# Reading an antibody interface with tetrahydrodipicolinate N-acetyltransferase

The target is tetrahydrodipicolinate N-acetyltransferase from Micrococcales.

Target sequence: MARRRGRVEFENDLGEVVQYLPHTNGGGLVSPKARVAEETMLESGAYVEAGAQIGPGSKIGRGSWIDSSAVVGRNVRIGSNVHIGAGSRVEDGARIEANVKLGENSTVHARARVLEDVRLPGGSTIAPASIIRNTPREARTAGTAA

Starting antibody Fv, with heavy (HC) and light (LC) chains each numbered sequentially: VH: EVQLVQSGAEVKKPGASVKVSCKASGYTFTYYYLYWVRQAPGQGLEWIGEILPYFNDTNFNEKFKSRATLTVDTSTSTAYLELSSLRSEDTAVYYCARESFEDYWGQGTLVTVSS VL: DIQMTQSPSSLSASVGDRVTITCKASQNVKNYLAWFQQKPGKAPKGLIYSITFLVSGVPSRFSGSGSGTDFTLTISSLQPEDFATYYCQQLNVSPGTFGQGTKVEIK

Predicted starting complex, target first:
Amino acid sequence: MARRRGRVEFENDLGEVVQYLPHTNGGGLVSPKARVAEETMLESGAYVEAGAQIGPGSKIGRGSWIDSSAVVGRNVRIGSNVHIGAGSRVEDGARIEANVKLGENSTVHARARVLEDVRLPGGSTIAPASIIRNTPREARTAGTAA
Amino acid sequence: EVQLVQSGAEVKKPGASVKVSCKASGYTFTYYYLYWVRQAPGQGLEWIGEILPYFNDTNFNEKFKSRATLTVDTSTSTAYLELSSLRSEDTAVYYCARESFEDYWGQGTLVTVSS
Amino acid sequence: DIQMTQSPSSLSASVGDRVTITCKASQNVKNYLAWFQQKPGKAPKGLIYSITFLVSGVPSRFSGSGSGTDFTLTISSLQPEDFATYYCQQLNVSPGTFGQGTKVEIK
Repeated sequence: MARRRGRVEFENDLGEVVQYLPHTNGGGLVSPKARVAEETMLESGAYVEAGAQIGPGSKIGRGSWIDSSAVVGRNVRIGSNVHIGAGSRVEDGARIEANVKLGENSTVHARARVLEDVRLPGGSTIAPASIIRNTPREARTAGTAA
Repeated sequence: EVQLVQSGAEVKKPGASVKVSCKASGYTFTYYYLYWVRQAPGQGLEWIGEILPYFNDTNFNEKFKSRATLTVDTSTSTAYLELSSLRSEDTAVYYCARESFEDYWGQGTLVTVSS
Repeated sequence: DIQMTQSPSSLSASVGDRVTITCKASQNVKNYLAWFQQKPGKAPKGLIYSITFLVSGVPSRFSGSGSGTDFTLTISSLQPEDFATYYCQQLNVSPGTFGQGTKVEIK
């Protein structure tokens, strides 16, 4: 919680020491191997792992975890305590509400909304502009909501 | 607005060294990798190496590791590539680029090595 | 090092044609695939980052697709200003290697 510009180090699940920098906008922790636009808001307690990418105008809520190699586009809103699984893609203008877990290698297409508490398995694909809530099965195949 | 402005063209003899500068503005210089790419006349793009100014961490293409040095001056937000033991095949345009969600490139610096 | 192989090395096409350029990586590059355009005498210009994200100001006729090791740049309707050489680049691991380039000539 320090506002220092020093590095932050943790030991990962493989016993390796990893380094993070406190992001200048919001103080969330960013791997130096991530590519996070400077304008992106990373609230305190958010983590961005190595290889992850986050575009400008996006906001990542506190406690959220942008896992390795995930891509978050531009103007994306990610709420609190969200997990964006490794390698997943969240396209421009999407909204991911609090407590969502998005499994690895999933895609949330442009302007889609994933409502609070939804859990999506790895490999999920969410159609553009669709709205996904805690409804079994049908939510994963929803087309354009238009 | 991100800008990368490179130093001017250089003419060198074989065996000499060259030092190309890349002055950055419009972003927090120390937080982002800056990498160097070259392009020999009529040829493709060749990645040379990168540096993260905050930690002074460098990574090099093995081809250049023994001859290339990457440094930064954080007080002027300027990155430097020094290439030693120049040969005629080092004649190329040298580019710096800042890595983020989208990369931004400098205008290029022509280095000519004439025997 | 990850090798990036583009196909074709060159092509000629007419205005209005759909042009497809492929890029194959020697191993999985995850989401770290970019496409660049370079006109003679100019620095390379970014077109697409992270496989599908179109750089601001790039015309919508450009699109990217693919995953893993196989990637495609598509120009849906070729325009005279699209005469250029196109490069893919992987950014997953150092060195951030480029494909050999694809020269697009307008008939």

All structures here are models, and their implications for binding are predictions that no experiment has tested.

## LC CDR1 and accompanying HC swaps

The first variant carries LC N31R and is predicted to bind far more loosely than the starting design, our initial template. LC Asn31, in CDR1, hydrogen-bonds to the backbone of target Ser69 and Gly87, rests against Val71 and Arg89, and also hydrogen-bonds to Arg89. With arginine, the model finds no reliable placement for the antibody. A long, positive side chain plausibly suits neither the short reach to that backbone nor the neighbouring positive charge.

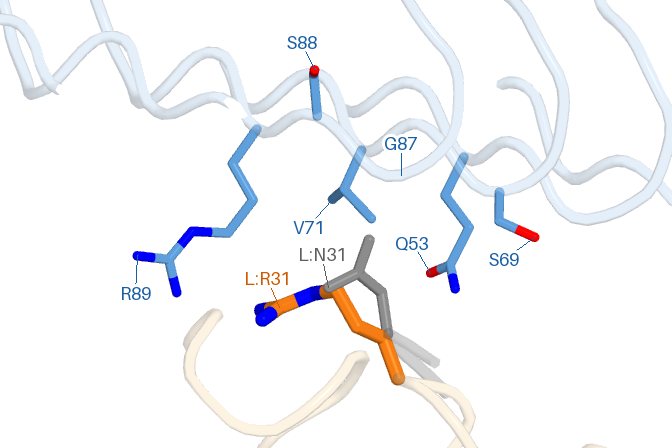
LC N31R near target Ser69, Val71, Gly87 and Arg89, with the old side chain gray, the new one orange and target residues blue. These views use one predicted model apiece and draw its polar contacts as dashes; some don't hold up in repeat predictions, and the text doesn't count them.

Combining HC F55Y, HC F101W and LC N31R severely compromises predicted affinity. In the template, HC Phe55 of CDR2 lies against target Arg7, Leu21 and Pro32, while HC Phe101 of CDR3 covers Gln53 through Pro56 and Arg74. The binding arrangement is again uncertain. Since LC N31R does this alone, we cannot judge either aromatic swap here.

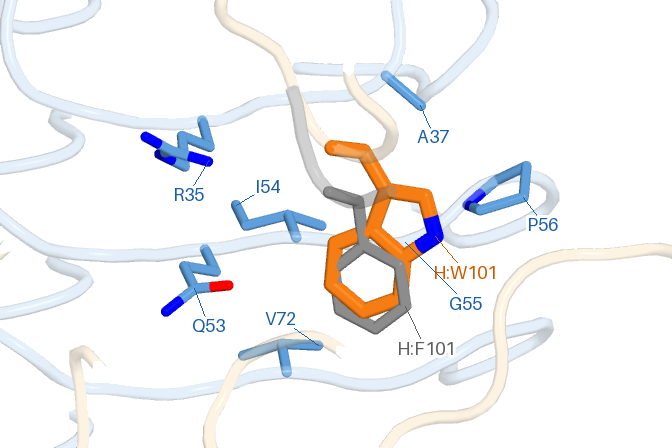
HC F101W beside target Ala37, Gln53, Ile54, Gly55 and Pro56.

With HC F55Y, LC N31R and LC Y32Q together, modelled affinity falls steeply. LC Tyr32 normally contacts target Arg35, Gly51, Gln53 and Ser69, hydrogen-bonding to Ser69 and the Gly51 backbone. No trustworthy complex emerges to show what glutamine does instead, and LC N31R again masks its companions.

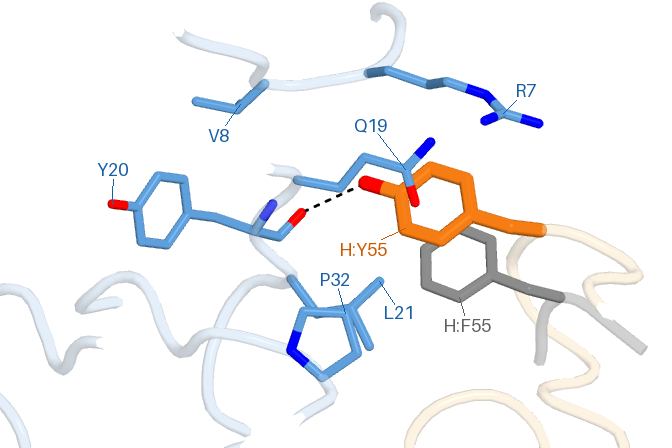
HC F55Y among target Arg7, Gln19, Leu21 and Pro32.

According to the model, LC N31T greatly decreases binding and leaves the docking unresolved. Threonine is small and uncharged, so bulk and repulsion cannot be the whole story at this position. The likelier requirement is asparagine's amide, which can donate and accept hydrogen bonds at just the right distance from the target.

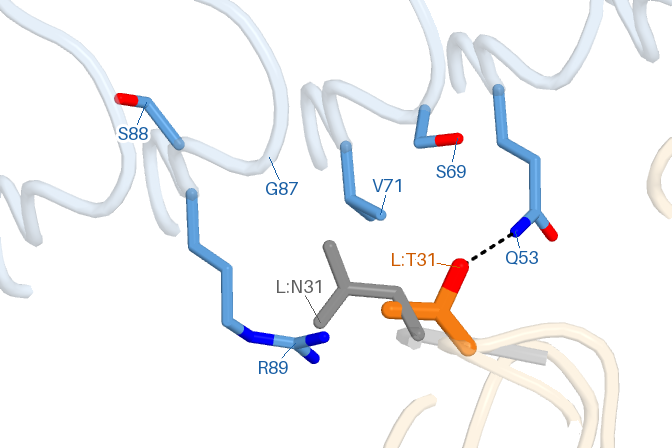
LC N31T near target Ser69, Val71, Gly87 and Arg89.

## HC CDR2 and the region around target Arg35

Computed against the template, HC D57S is strongly negative for binding. HC Asp57, in CDR2, only grazes target Gln19, yet the serine variant has no dependable bound arrangement. So slight a contact does not explain the result.

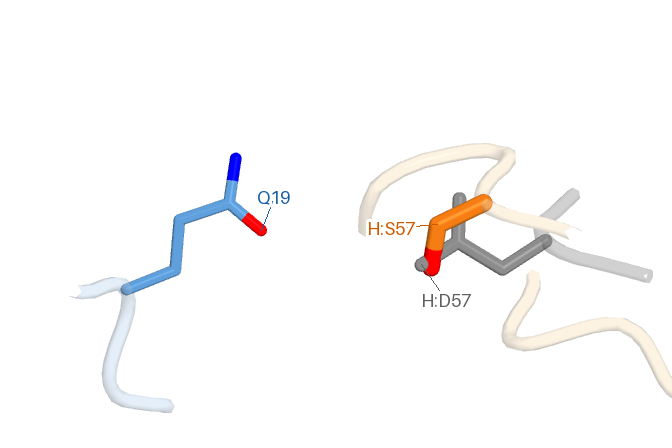
HC D57S beside target Gln19.

The variant with HC S100G, LC Y32Q and LC L91Y is predicted to bind more tightly than the template. In HC CDR3, Ser100 brushes target Arg35, Val36 and Ala37, whereas glycine brushes only Arg35. LC Gln32 keeps the hydrogen bond to the target's Gly51 backbone but gives up the tyrosine's other contacts. In LC CDR3, Leu91 offers a backbone hydrogen bond to target Arg35; Tyr91 instead lies against Arg35 and Gln53 and hydrogen-bonds to Gln53. Elsewhere, HC Asp103 gains a salt bridge to target Arg35.

In effect, aromatic contact with these target residues passes from LC position 32 to 91. That may be a better fit, but no swap can be credited individually. All three enter the new template.

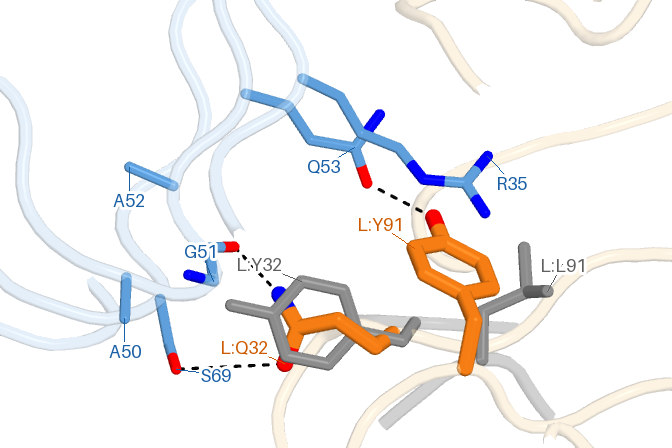
LC Y32Q and LC L91Y around target Arg35, Gly51, Gln53 and Ser69.

The HC Y54Q swap compromises predicted affinity. HC Tyr54, in CDR2, leans on target Leu21; glutamine loses this contact and hydrogen-bonds to the backbone of target Arg5. An exposed hydrogen bond competes with water and probably repays less than a ring covering a leucine. The template keeps tyrosine.

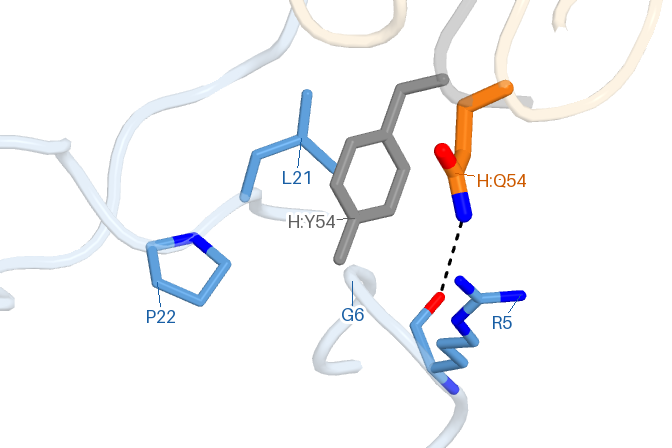
HC Y54Q near target Arg5 and Leu21.

## The surfaces around target Arg89 and Leu21

When HC G100Y, LC N31F and LC S50Y are introduced, expected affinity drops sharply, and the model cannot settle on a complex. LC Ser50, in CDR2, hydrogen-bonds to target Gln53, touches Val71 and bonds through its backbone to Arg89. Crowding is plausible when three small residues become rings. However, removing the LC Asn31 amide may be enough, as the earlier swaps there suggest.

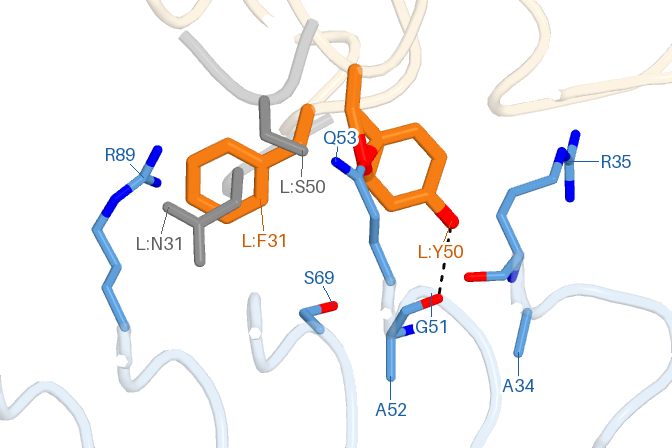
LC S50Y and LC N31F near target Arg35, Gln53, Ser69 and Arg89.

The structural model has HC Y27Q, HC Y54H and HC F55W together decreasing binding heavily. HC Tyr27, in CDR1, makes only glancing contact with target Glu38. HC Tyr54 and Phe55 both cover target Leu21, with Phe55 also reaching Arg7. Reshaping both rings may spoil that patch, but without a credible docking the cause stays open.

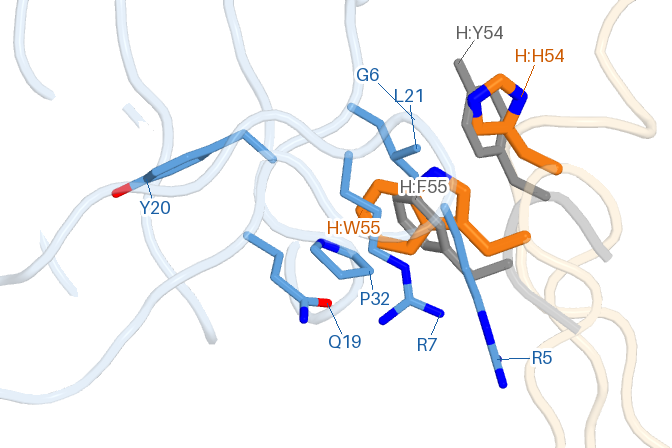
HC F55W and HC Y54H around target Arg7, Gln19, Leu21 and Pro32.

For LC T52M, the computed outcome is negative for binding. LC Thr52, in CDR2, hydrogen-bonds to target Arg89, while methionine merely lies against it. The losses spread: LC Ser50 loses its backbone bond to Arg89, LC Phe53 its contact with Arg89, and LC Tyr91 its packing against target Gln53. The small hydroxyl side chain may hold the arginine where its neighbours can use it.

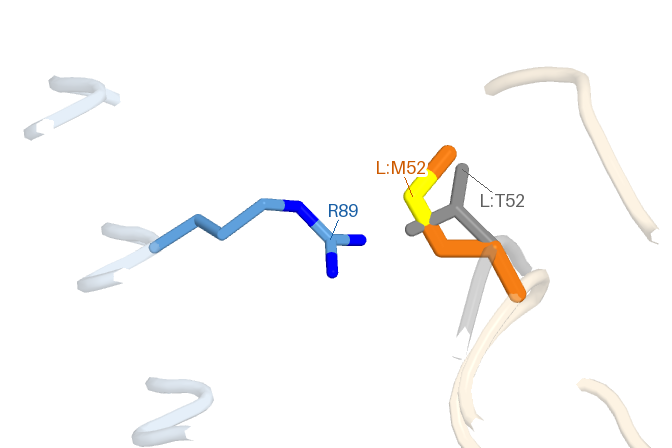
LC T52M beside target Arg89.

A variant bearing HC L52V, LC F53H and LC Y91D is predicted to be much looser than the template. HC Leu52, in CDR2, normally meets target Pro32; LC Phe53 spans target Val71, Gly73, Arg89 and Glu91; and LC Tyr91 engages target Arg35 and Gln53. Each replacement offers less nonpolar surface, a possible reason why no convincing complex forms. Their separate effects are unknown.

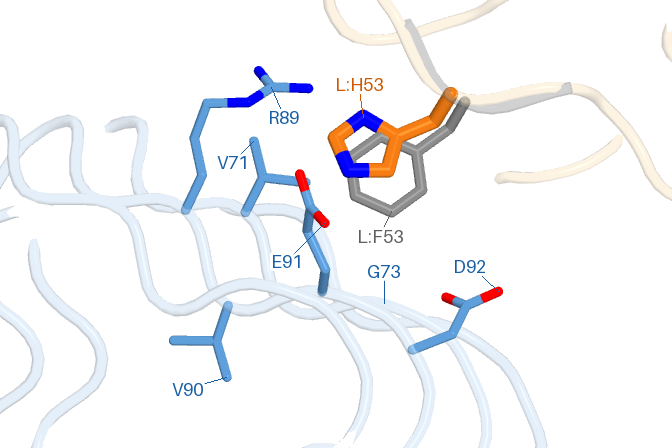
LC F53H, with the variant laid onto the template's pose, near target Val71, Gly73, Arg89 and Glu91.

The combination of HC N59Q, LC I51E and LC T52Y lowers modelled affinity. HC Asn59, in CDR2, skims target Lys33, and glutamine has no lasting contact. LC Glu51 turns isoleucine's faint touch on target Arg89 into a salt bridge. LC Tyr52 rests against target Arg89 and Glu91 but lacks threonine's hydrogen bond.

Meanwhile, LC Phe53 shifts from target Val71 and Arg89 to Arg74, and LC Gln32 loses its bond to the target's Gly51 backbone. The new salt bridge apparently cannot offset the other changes, and the template stands.

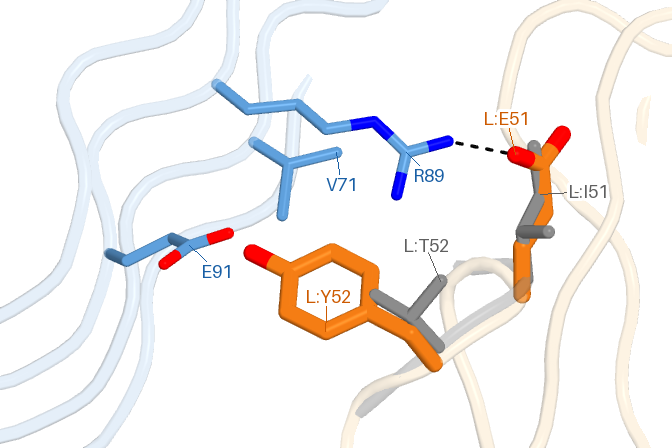
LC T52Y and LC I51E near target Val71, Arg89 and Glu91.

## HC CDR3 between target Arg35 and Arg74

With HC F101Y, predicted affinity holds roughly steady. Like phenylalanine, tyrosine covers target Ala37, Ile54, Gly55 and Pro56. It gains a hydrogen bond from its backbone to target Gln53 but loses contact with Arg74. HC Glu102 also loses its salt bridge to Arg74, and LC Tyr91 its packing against Gln53. Gains and losses seem to cancel, and the swap is not kept.

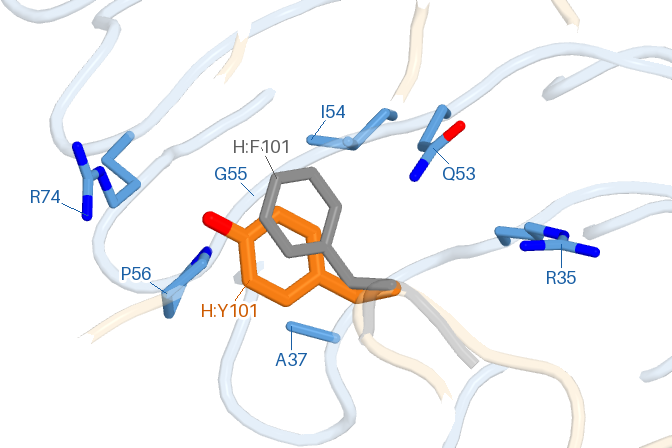
HC F101Y among target Ala37, Gln53, Pro56 and Arg74.

According to the model, HC F101W increases binding. Tryptophan retains the phenylalanine's partners and extends to target Gln53 and Gly73, although LC Phe53 loses contact with target Glu91. Glycines leave the target backbone exposed, and a broad, flat indole probably covers that surface more fully. HC Trp101 joins the template. Notice that this same swap appeared in the second variant, where LC N31R would have hidden any benefit.

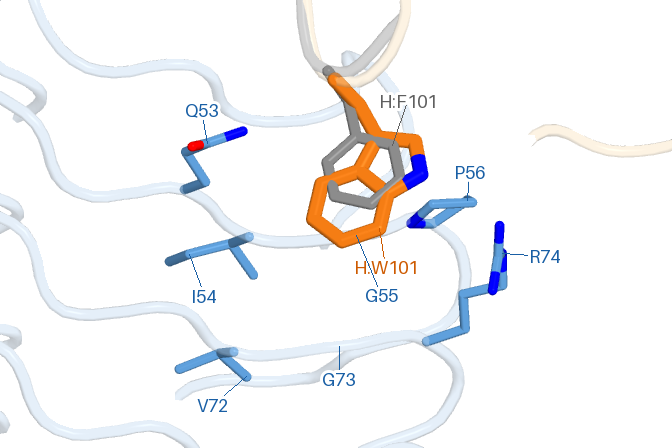
HC F101W beside target Gln53, Gly55, Pro56, Gly73 and Arg74.

Compared with this template, HC E102W, HC D103N and LC Y91W are computed to be strongly negative for binding. HC Glu102 now only brushes target Arg74, and tryptophan finds no stable partner. HC Asn103 trades aspartate's salt bridge to target Arg35 for a faint contact. LC Trp91 lies against target Arg35, Gly51 and Gln53 but lacks tyrosine's hydrogen bond to Gln53. LC Gln32 gains a bond to target Ser69. The lost polar pairings and the removal of two negative charges near arginines are plausible causes, though none is isolated.

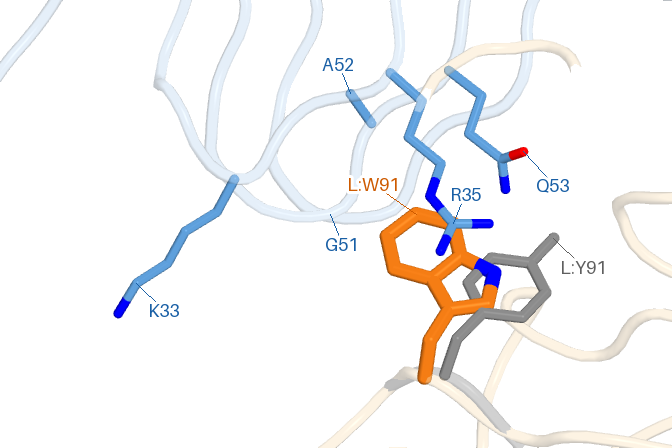
LC Y91W beside target Arg35, Gly51 and Gln53.

The HC E99Q variant is predicted to be about indistinguishable from the template. HC Glu99 both lies along target Arg35 and forms a salt bridge with it; glutamine preserves only the packing. The charge here seems dispensable, perhaps because HC Asp103 also pairs with that arginine. The template retains glutamate.

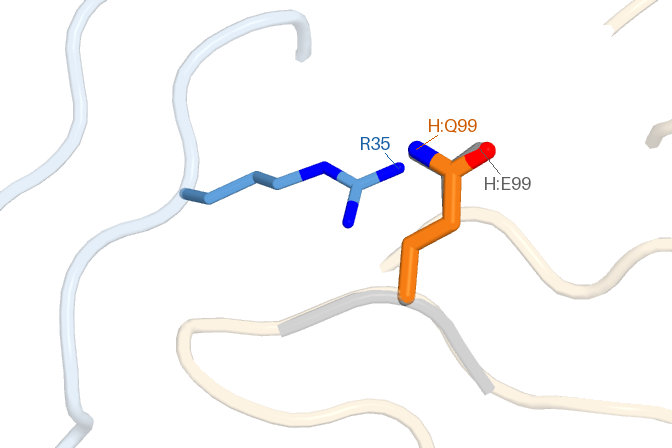
HC E99Q beside target Arg35.

## The assembled interface

The best design carries HC S100G, HC F101W, LC Y32Q and LC L91Y. It is predicted to bind far better than the starting antibody, and its interface is modelled with confidence.

Final sequence: VH: EVQLVQSGAEVKKPGASVKVSCKASGYTFTYYYLYWVRQAPGQGLEWIGEILPYFNDTNFNEKFKSRATLTVDTSTSTAYLELSSLRSEDTAVYYCAREGWEDYWGQGTLVTVSS VL: DIQMTQSPSSLSASVGDRVTITCKASQNVKNQLAWFQQKPGKAPKGLIYSITFLVSGVPSRFSGSGSGTDFTLTISSLQPEDFATYYCQQYNVSPGTFGQGTKVEIK

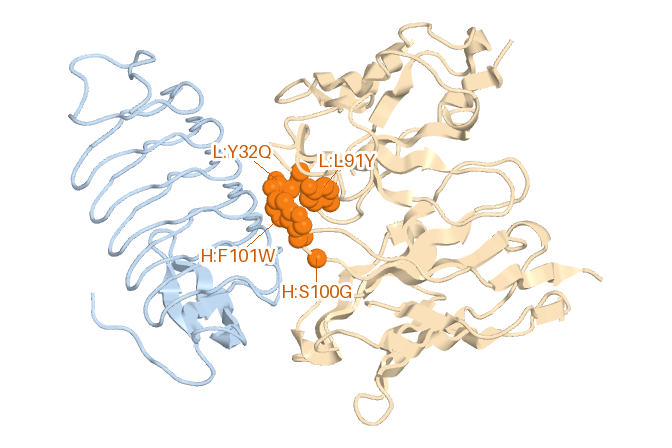
The whole final complex, with the target pale blue, the binder pale orange and side chains that differ from the start as orange spheres.

## What this target asks of a binder

The predictions favor broad aromatic cover over the target's Gln53 to Pro56 stretch and Gly73, with tryptophan the best residue tried at HC 101. Around target Arg35 and Gln53, they favor LC Tyr91 together with LC Gln32 and HC Gly100, a set supported only as a group. An acidic partner for Arg35 looks worth keeping at HC 103, while the charge at HC 99 matters little on its own.

Near target Ser69, Gly87 and Arg89, the models prefer compact hydrogen-bonding residues, above all LC Asn31 and also LC Thr52. Target Leu21 is better served by tyrosine than glutamine at HC 54. LC Ser50, LC Phe53, HC Leu52 and HC Phe55 also support the modelled interface, though none was changed alone. HC Thr28, Tyr31 and Tyr32 add untested hydrogen bonds to target Glu38, Pro22 and Val36, respectively.

The predictions argue against replacing LC Asn31, putting bulky residues at LC 52, or trading the ring at HC 54 for a peripheral hydrogen bond. They also favor keeping HC Asp57, a reminder that a residue with little target contact is not necessarily free to change.